Fitting a minibinder to a bacterial DUF4440 protein

The target is a bacterial DUF4440 domain-containing protein, and the starting design is a helical minibinder of 64 residues. Every structure and outcome here is a computed prediction, with no binding measurements behind it.

Target: MQQTDLAPDRTQDIQTLEDLNRHYVRSAEQSDAAWYQEHLAEDFLSSHRDGSIVDRAGFLQRISGPYPGTNLQAVDVQIRLVGELALIHAGFRYKSLDGKWGSGRYTDIYARRQQRWLCVSAHFNRF

Starting design: GYDELVAMLTEFLTAKVKENGATEEEQVYEFAREFLYENAKLIAKYDRDQFKDDIIKAVKKLMA

Predicted starting complex, target first:
Amino acid sequence: MQQTDLAPDRTQDIQTLEDLNRHYVRSAEQSDAAWYQEHLAEDFLSSHRDGSIVDRAGFLQRISGPYPGTNLQAVDVQIRLVGELALIHAGFRYKSLDGKWGSGRYTDIYARRQQRWLCVSAHFNRF
Amino acid sequence: GYDELVAMLTEFLTAKVKENGATEEEQVYEFAREFLYENAKLIAKYDRDQFKDDIIKAVKKLMA
């Protein structure tokens, strides 16, 4: 990609990734496995607070059940384009089962593959 | 059925509290999160809000 049309291409990509981030978060809370089946790359890996690494199949299994909280919200969303990769840095807030508000941060990495943005990596840290 | 799922949850939490010497509700809610992930497909067959309420009841009863 010798020269991208930085203003139009970046603006459209940022808007697409903002939309993907909103759906990612909504789909986690709503257990919408179909959204993840469409938008997670085949080689997707997720790193979790408990030290585990979960692949696409394992992640789809985990989100098939109820989200362990309510009112899941992304906050402080920052999207960075790095060549054919996009990094989404965000915080999140949620109401946990004990009624207390919890928080954390995540970094999701999307790659442009076959003219689509697919999530190839996620890293979650729940405080 | 559903009653069997709640019994599984109760047994799991009880064992985890004993194994870890847990004394705080927050610790027990972490065990409940583990149960949700390990049994996600089974739990998905039932009402998610009802099961979340039963988690809360189980934790409070165990830590009473």
């Amino acid at each position: 990609m010798q020269q991208t049309d930085l203003a139009p291409d970046r603006t459209q990509d940022i808007q697409t990734l903002e939309d993907l981030n909103r759906h990612y978060v909504r789909s986690a809370e709503q257990s919408d496995a179909a959204w993840y089946q469409e938008h997670l790359a085949e080689d997707f890996l997720s790193s979790h607070r408990d030290g585990s690494i979960v692949d696409r199949a394992g992640f789809l299994q985990r989100i098939s059940g109820p989200y362990p909280g309510t009112n899941l919200q992304a906050v402080d969303v920052q999207i960075r384009l790095v060549g054919e990769l996009a990094l989404i840095h965000a915080g999140f807030r949620y109401k946990s089962l004990d009624g207390k508000w919890g928080s954390g941060r995540y970094t999701d990495i999307y790659a442009r593959r076959q003219q689509r943005w697919l999530c190839v990596s996620a890293h979650f840290n729940r405080f | 059925g559903y009653d069997e799922l709640v019994a599984m949850l109760t047994e799991f939490l009880t064992a985890k509290v004993k194994e870890n010497g847990a004394t705080e509700e927050e610790q027990v809610y972490e065990f409940a999160r583990e149960f949700l992930y390990e049994n996600a497909k089974l739990i998905a067959k039932y009402d998610r809000d009802q099961f979340k309420d039963d988690i809360i009841k189980a934790v409070k009863k165990l830590m009473a």

The binder's second helix lays Y29 against target L97 and D98, pairs E30 with target R126, and rests R33, L36, Y37, A40, K41 and I43 along the target's Q61–P68 stretch. From the third helix, R48 and K52 hydrogen-bond to target loops, while I55 touches target L97. Each design mutates the binder and is compared with the reference, the best design so far.

1. True or false: R33V weakens binding? True, the prediction is weaker. Binder R33 lies against target P68 and R126, despite sharing the latter's positive charge. With valine, the binder has no reliable placement, suggesting that the long side chain is worth the repulsion.

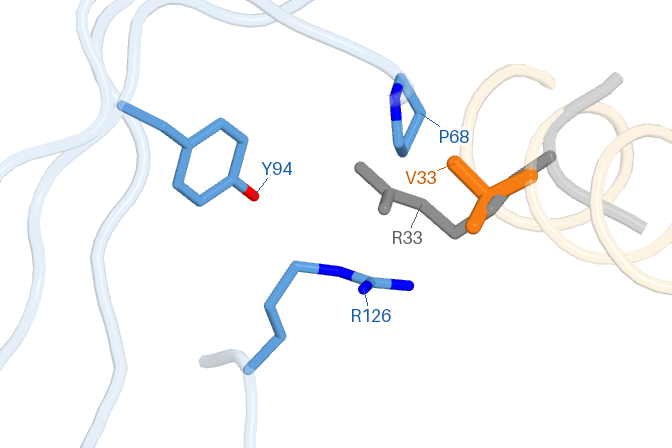
R33V near target P68, Y94 and R126, with the old side chain gray, the new one orange and target residues blue. Dashes in these pictures mark polar contacts in a single prediction; the description keeps to bonds found in a majority of the models.

2. Would L36R+K41S make the complex more or less stable? Much less stable, as modelled. Binder L36 touches target P68 and K41 touches target Q61, but the mutant finds no convincing pose. A charge against proline may be costly, though either mutation could be responsible.

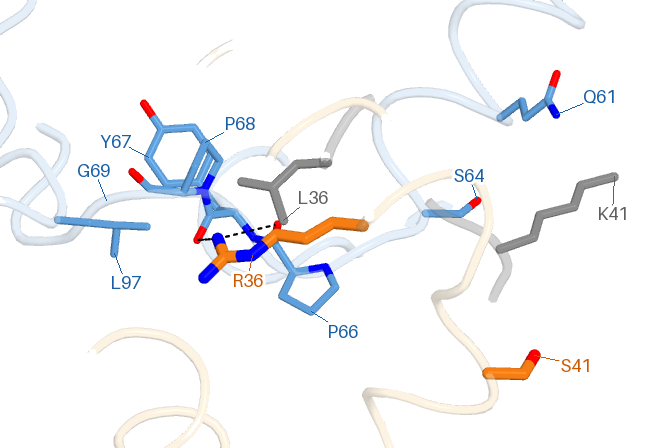
L36R+K41S beside target Q61, S64 and the P66–G69 loop.

3. What would you predict for target engagement with L36I? Probably stronger engagement. Leucine meets only target P68, whereas isoleucine reaches P66 too, so its branched, nonpolar shape seems to suit the proline rings. L36I joins the reference.

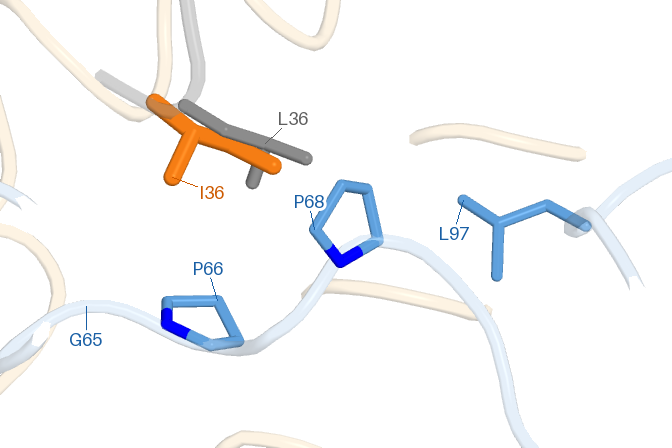
L36I with target G65, P66, P68 and L97.

4. Does A40G strengthen binding? No, predicted binding stays about the same. Alanine's contact with target R62 gives way to a backbone hydrogen bond with target G65. Binder I36, E38 and A44 also gain contacts with target G65, Q61 and S64, respectively. These bring no clear benefit, and alanine stays.

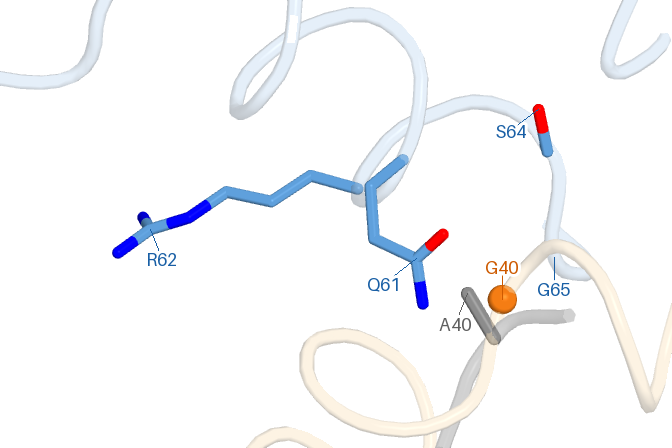
A40G with target Q61, R62, S64 and G65.

5. True or false: R33V weakens the reference that now carries I36? True, it is again predicted to be weaker. This time valine keeps the contact with target P68 but loses R126. Removing the repulsion apparently does not make up for the shorter reach.

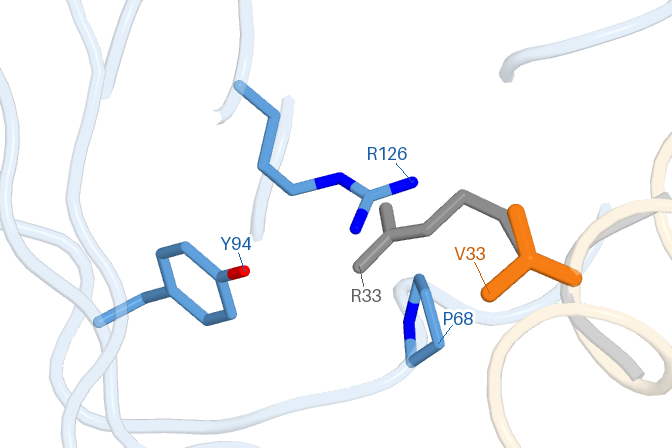
R33V with target P68, Y94 and R126.

6. With Y29N, is the complex more or less stable? Far less stable in the prediction. The tyrosine ring covers target L97 and D98, and asparagine leaves the binder's position uncertain. A small polar group probably cannot replace that broad surface.

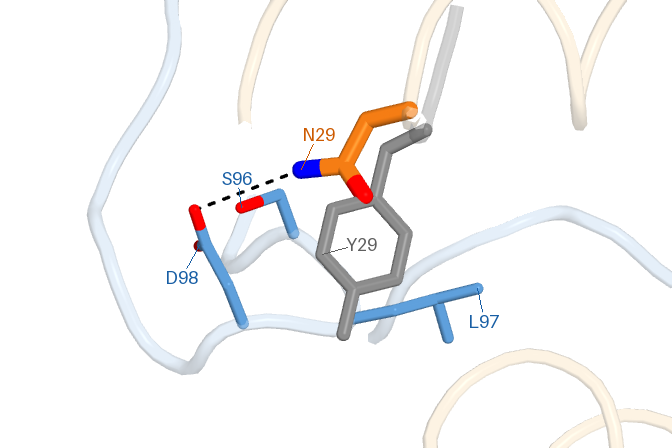
Y29N with target S96, L97 and D98.

7. How would you expect K52R to affect engagement? It probably weakens it. Lysine hydrogen-bonds to the backbone of target Y67 and G69 and leans on L97. Arginine keeps the charge but loses the G69 bond, so lysine's compact tip seems to fit this loop better.

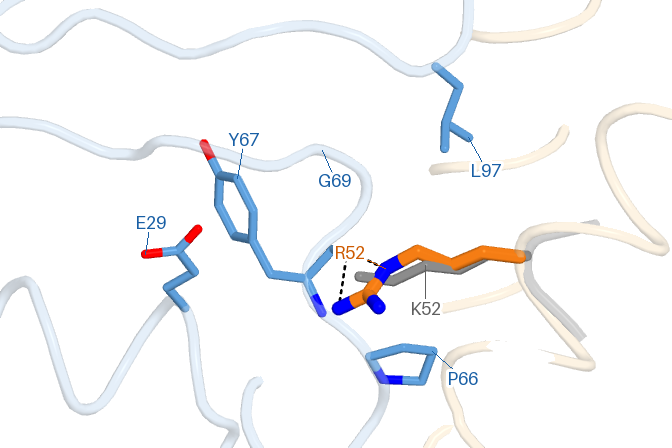
K52R with target E29, P66, Y67, G69 and L97.

8. Does R33D tighten binding? No, computed binding is much weaker, with no dependable pose. Aspartate might seem a natural partner for target R126, but like valine it is short, and it probably cannot reproduce arginine's packing across target P68 and R126.

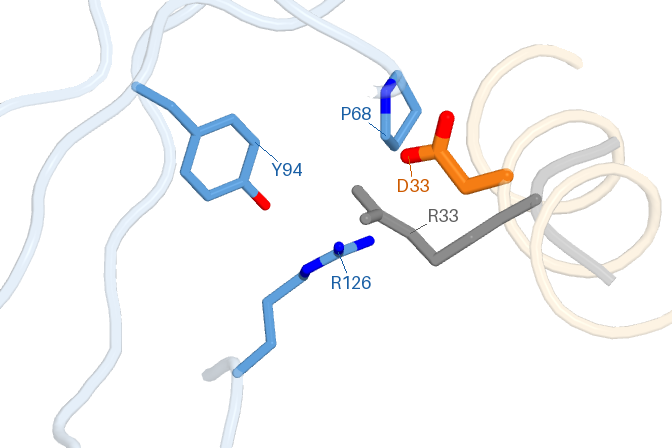
R33D with target P68, Y94 and R126.

9. True or false: K41S+I55V weakens binding? False, it is predicted to strengthen it. In this reference, lysine only grazes target Q61 and S64, whereas serine hydrogen-bonds to Q61. Valine preserves isoleucine's contact with target L97. The new bond may help, but the effects cannot be separated, and both mutations enter the reference.

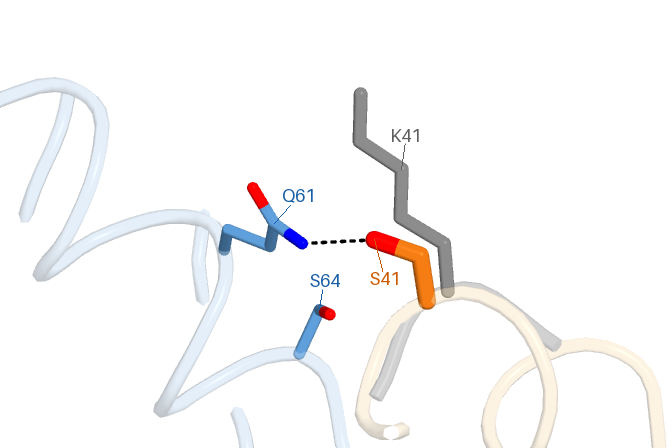
K41S with target Q61 and S64.

10. Would E38Q leave the complex more or less stable? About equally stable, the model suggests. Neither side chain makes lasting contact with the target, which may be why removing the charge matters little. E38 stays.

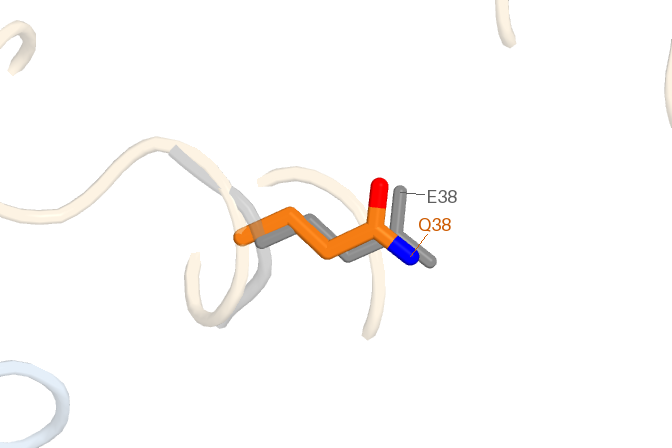
E38Q, with no target residue close enough to draw.

11. What do you predict Y29L does to engagement? It probably weakens it. Leucine still touches target D98 but gives up tyrosine's contact with L97, and binder E25 now sits near the similarly negative D98. Nonpolar character alone seems insufficient here.

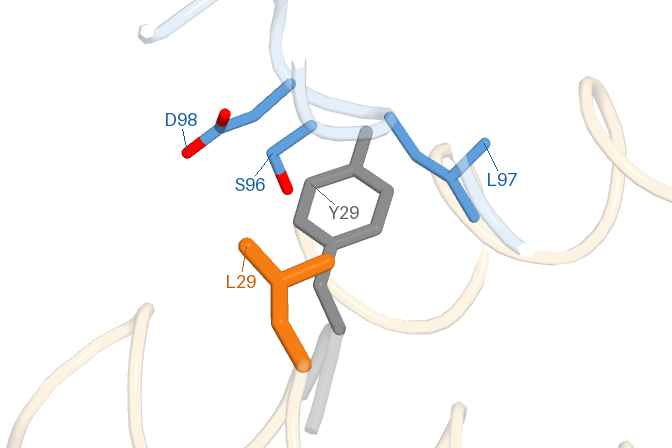
Y29L with target S96, L97 and D98.

12. Does A40W strengthen binding? No, predicted binding falls sharply. Alanine fits against target R62, while tryptophan yields no trustworthy arrangement. The helix likely passes too close to the target to accommodate so large a ring.

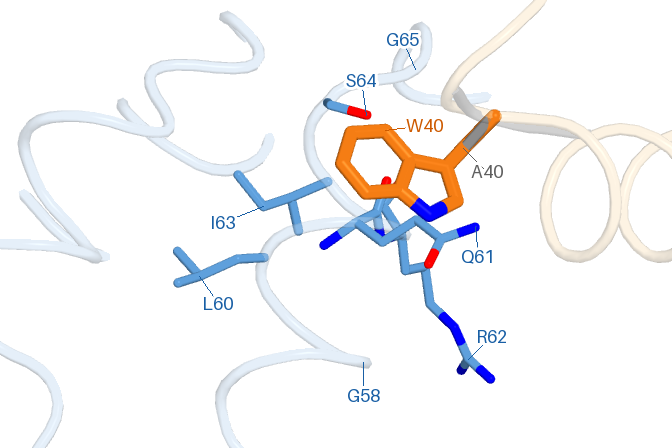
A40W laid onto the earlier design's pose, with target G58 and L60–G65.

13. True or false: E30Q+I56W weakens binding? True, and by a wide margin in the model, which settles on no clear pose. In the reference, E30 forms salt bridges with target R49 and R126, while I56 just brushes target L97. Lost charge, added bulk or both could explain this.

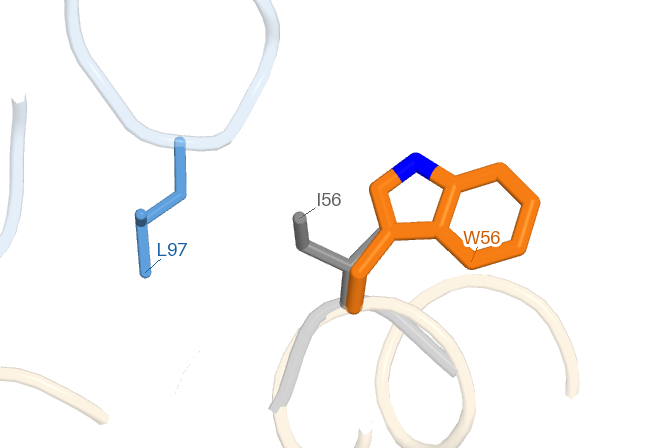
I56W laid onto the earlier design's pose, with target L97.

14. Is the complex more or less stable with E30I+Y37Q? It is computed to be much less stable, and its arrangement becomes uncertain. Isoleucine cannot form E30's salt bridges, and glutamine lacks the ring that Y37 rests on target R62. Neither loss is tested alone here.

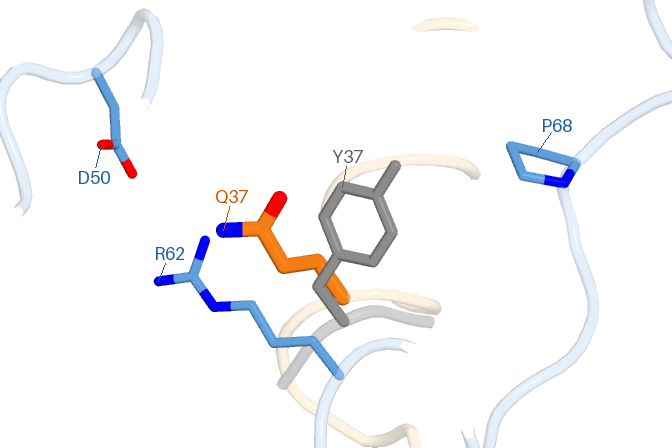
Y37Q with target D50, R62 and P68.

15. What consequence would you expect from Y29Q? Probably far weaker engagement. Glutamine is longer than asparagine, yet it too leaves the binder without a reliable pose. Together with the leucine result, this suggests that target L97 and D98 favor tyrosine's broad ring.

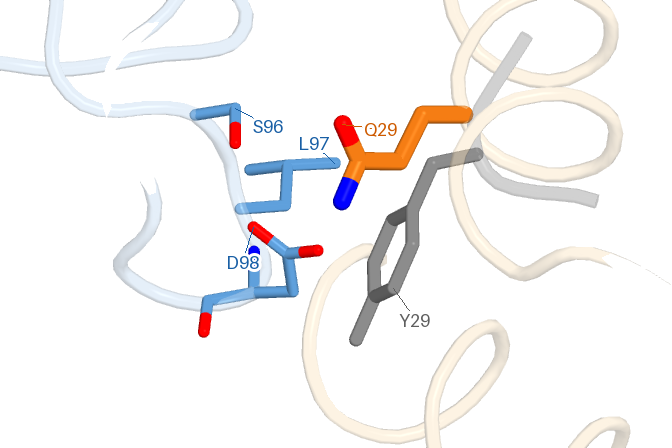
Y29Q with target S96, L97 and D98.

16. Does A40G strengthen binding now that S41 and V55 are present? Yes, predicted binding improves. Glycine gives up the contact with target R62 and hydrogen-bonds to the backbone of G65, as before, but also bonds to Q61. Binder Y37 and S41 gain backbone hydrogen bonds with target Q61, and R48 packs against target S31. Losing the methyl group may let the helix settle closer, with a benefit that depends on the surrounding sequence. A40G joins the reference.

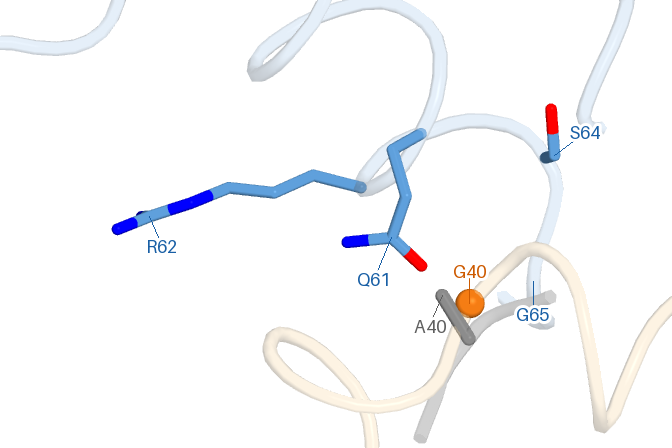
A40G with target Q61, R62, S64 and G65.

17. True or false: E30N weakens binding? True, the predicted loss is large, and no credible pose remains. Shorter, neutral asparagine cannot form glutamate's salt bridges with target R49 and R126. This single mutation suggests that losing them could also account for the earlier double mutants at position 30.

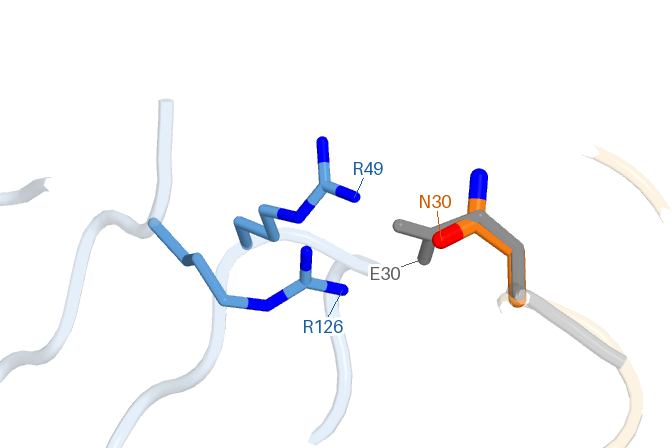
E30N laid onto the earlier design's pose, with target R49 and R126.

18. Would I36M make the complex more or less stable? About equally stable, by prediction. Isoleucine here touches only target P66, and methionine adds P68. Binder R33 gains contact with target Y94, while R48 loses target S31. These changes may offset each other, and I36 stays.

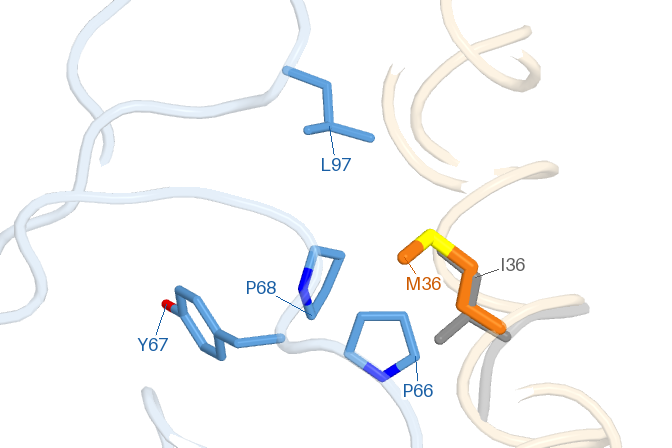
I36M with target P66, Y67, P68 and L97.

The best design overall is design 16, carrying L36I+A40G+K41S+I55V. It is predicted to bind far better than the start, with a confidently modelled interface.

Final design: GYDELVAMLTEFLTAKVKENGATEEEQVYEFAREFIYENGSLIAKYDRDQFKDDVIKAVKKLMA

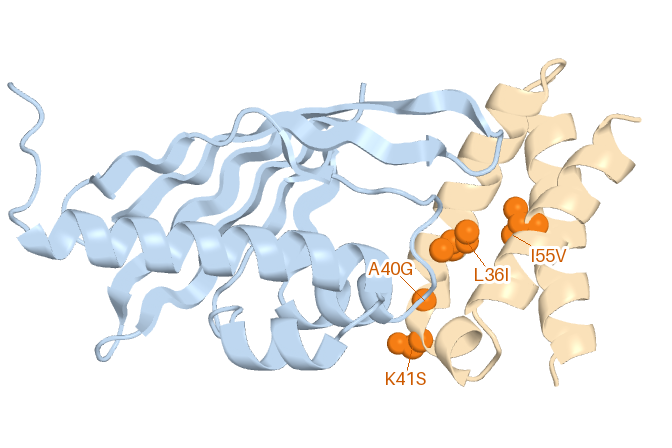
The final complex, with the target pale blue, the binder pale orange and side chains that differ from the start as orange spheres.

What does this target want from a binder? The predictions favor tyrosine at binder position 29 over target L97 and D98, glutamate at 30 to engage target R49 and R126, and a long arginine at 33 across target P68 and R126. At 52, they prefer lysine to arginine for bonding to the target backbone at Y67 and G69.

Along the target's Q61–P68 stretch, they favor a close fit: nonpolar isoleucine or methionine at binder position 36, and glycine at 40 once S41 and V55 are present, a pair that helps together but whose separate contributions are unknown. Binder Y37 and R48 also contact this stretch, though neither is mutated alone. The predictions argue against smaller side chains at 29 or 33, neutral ones at 30, bulk at 40 and, less certainly, charge at 36.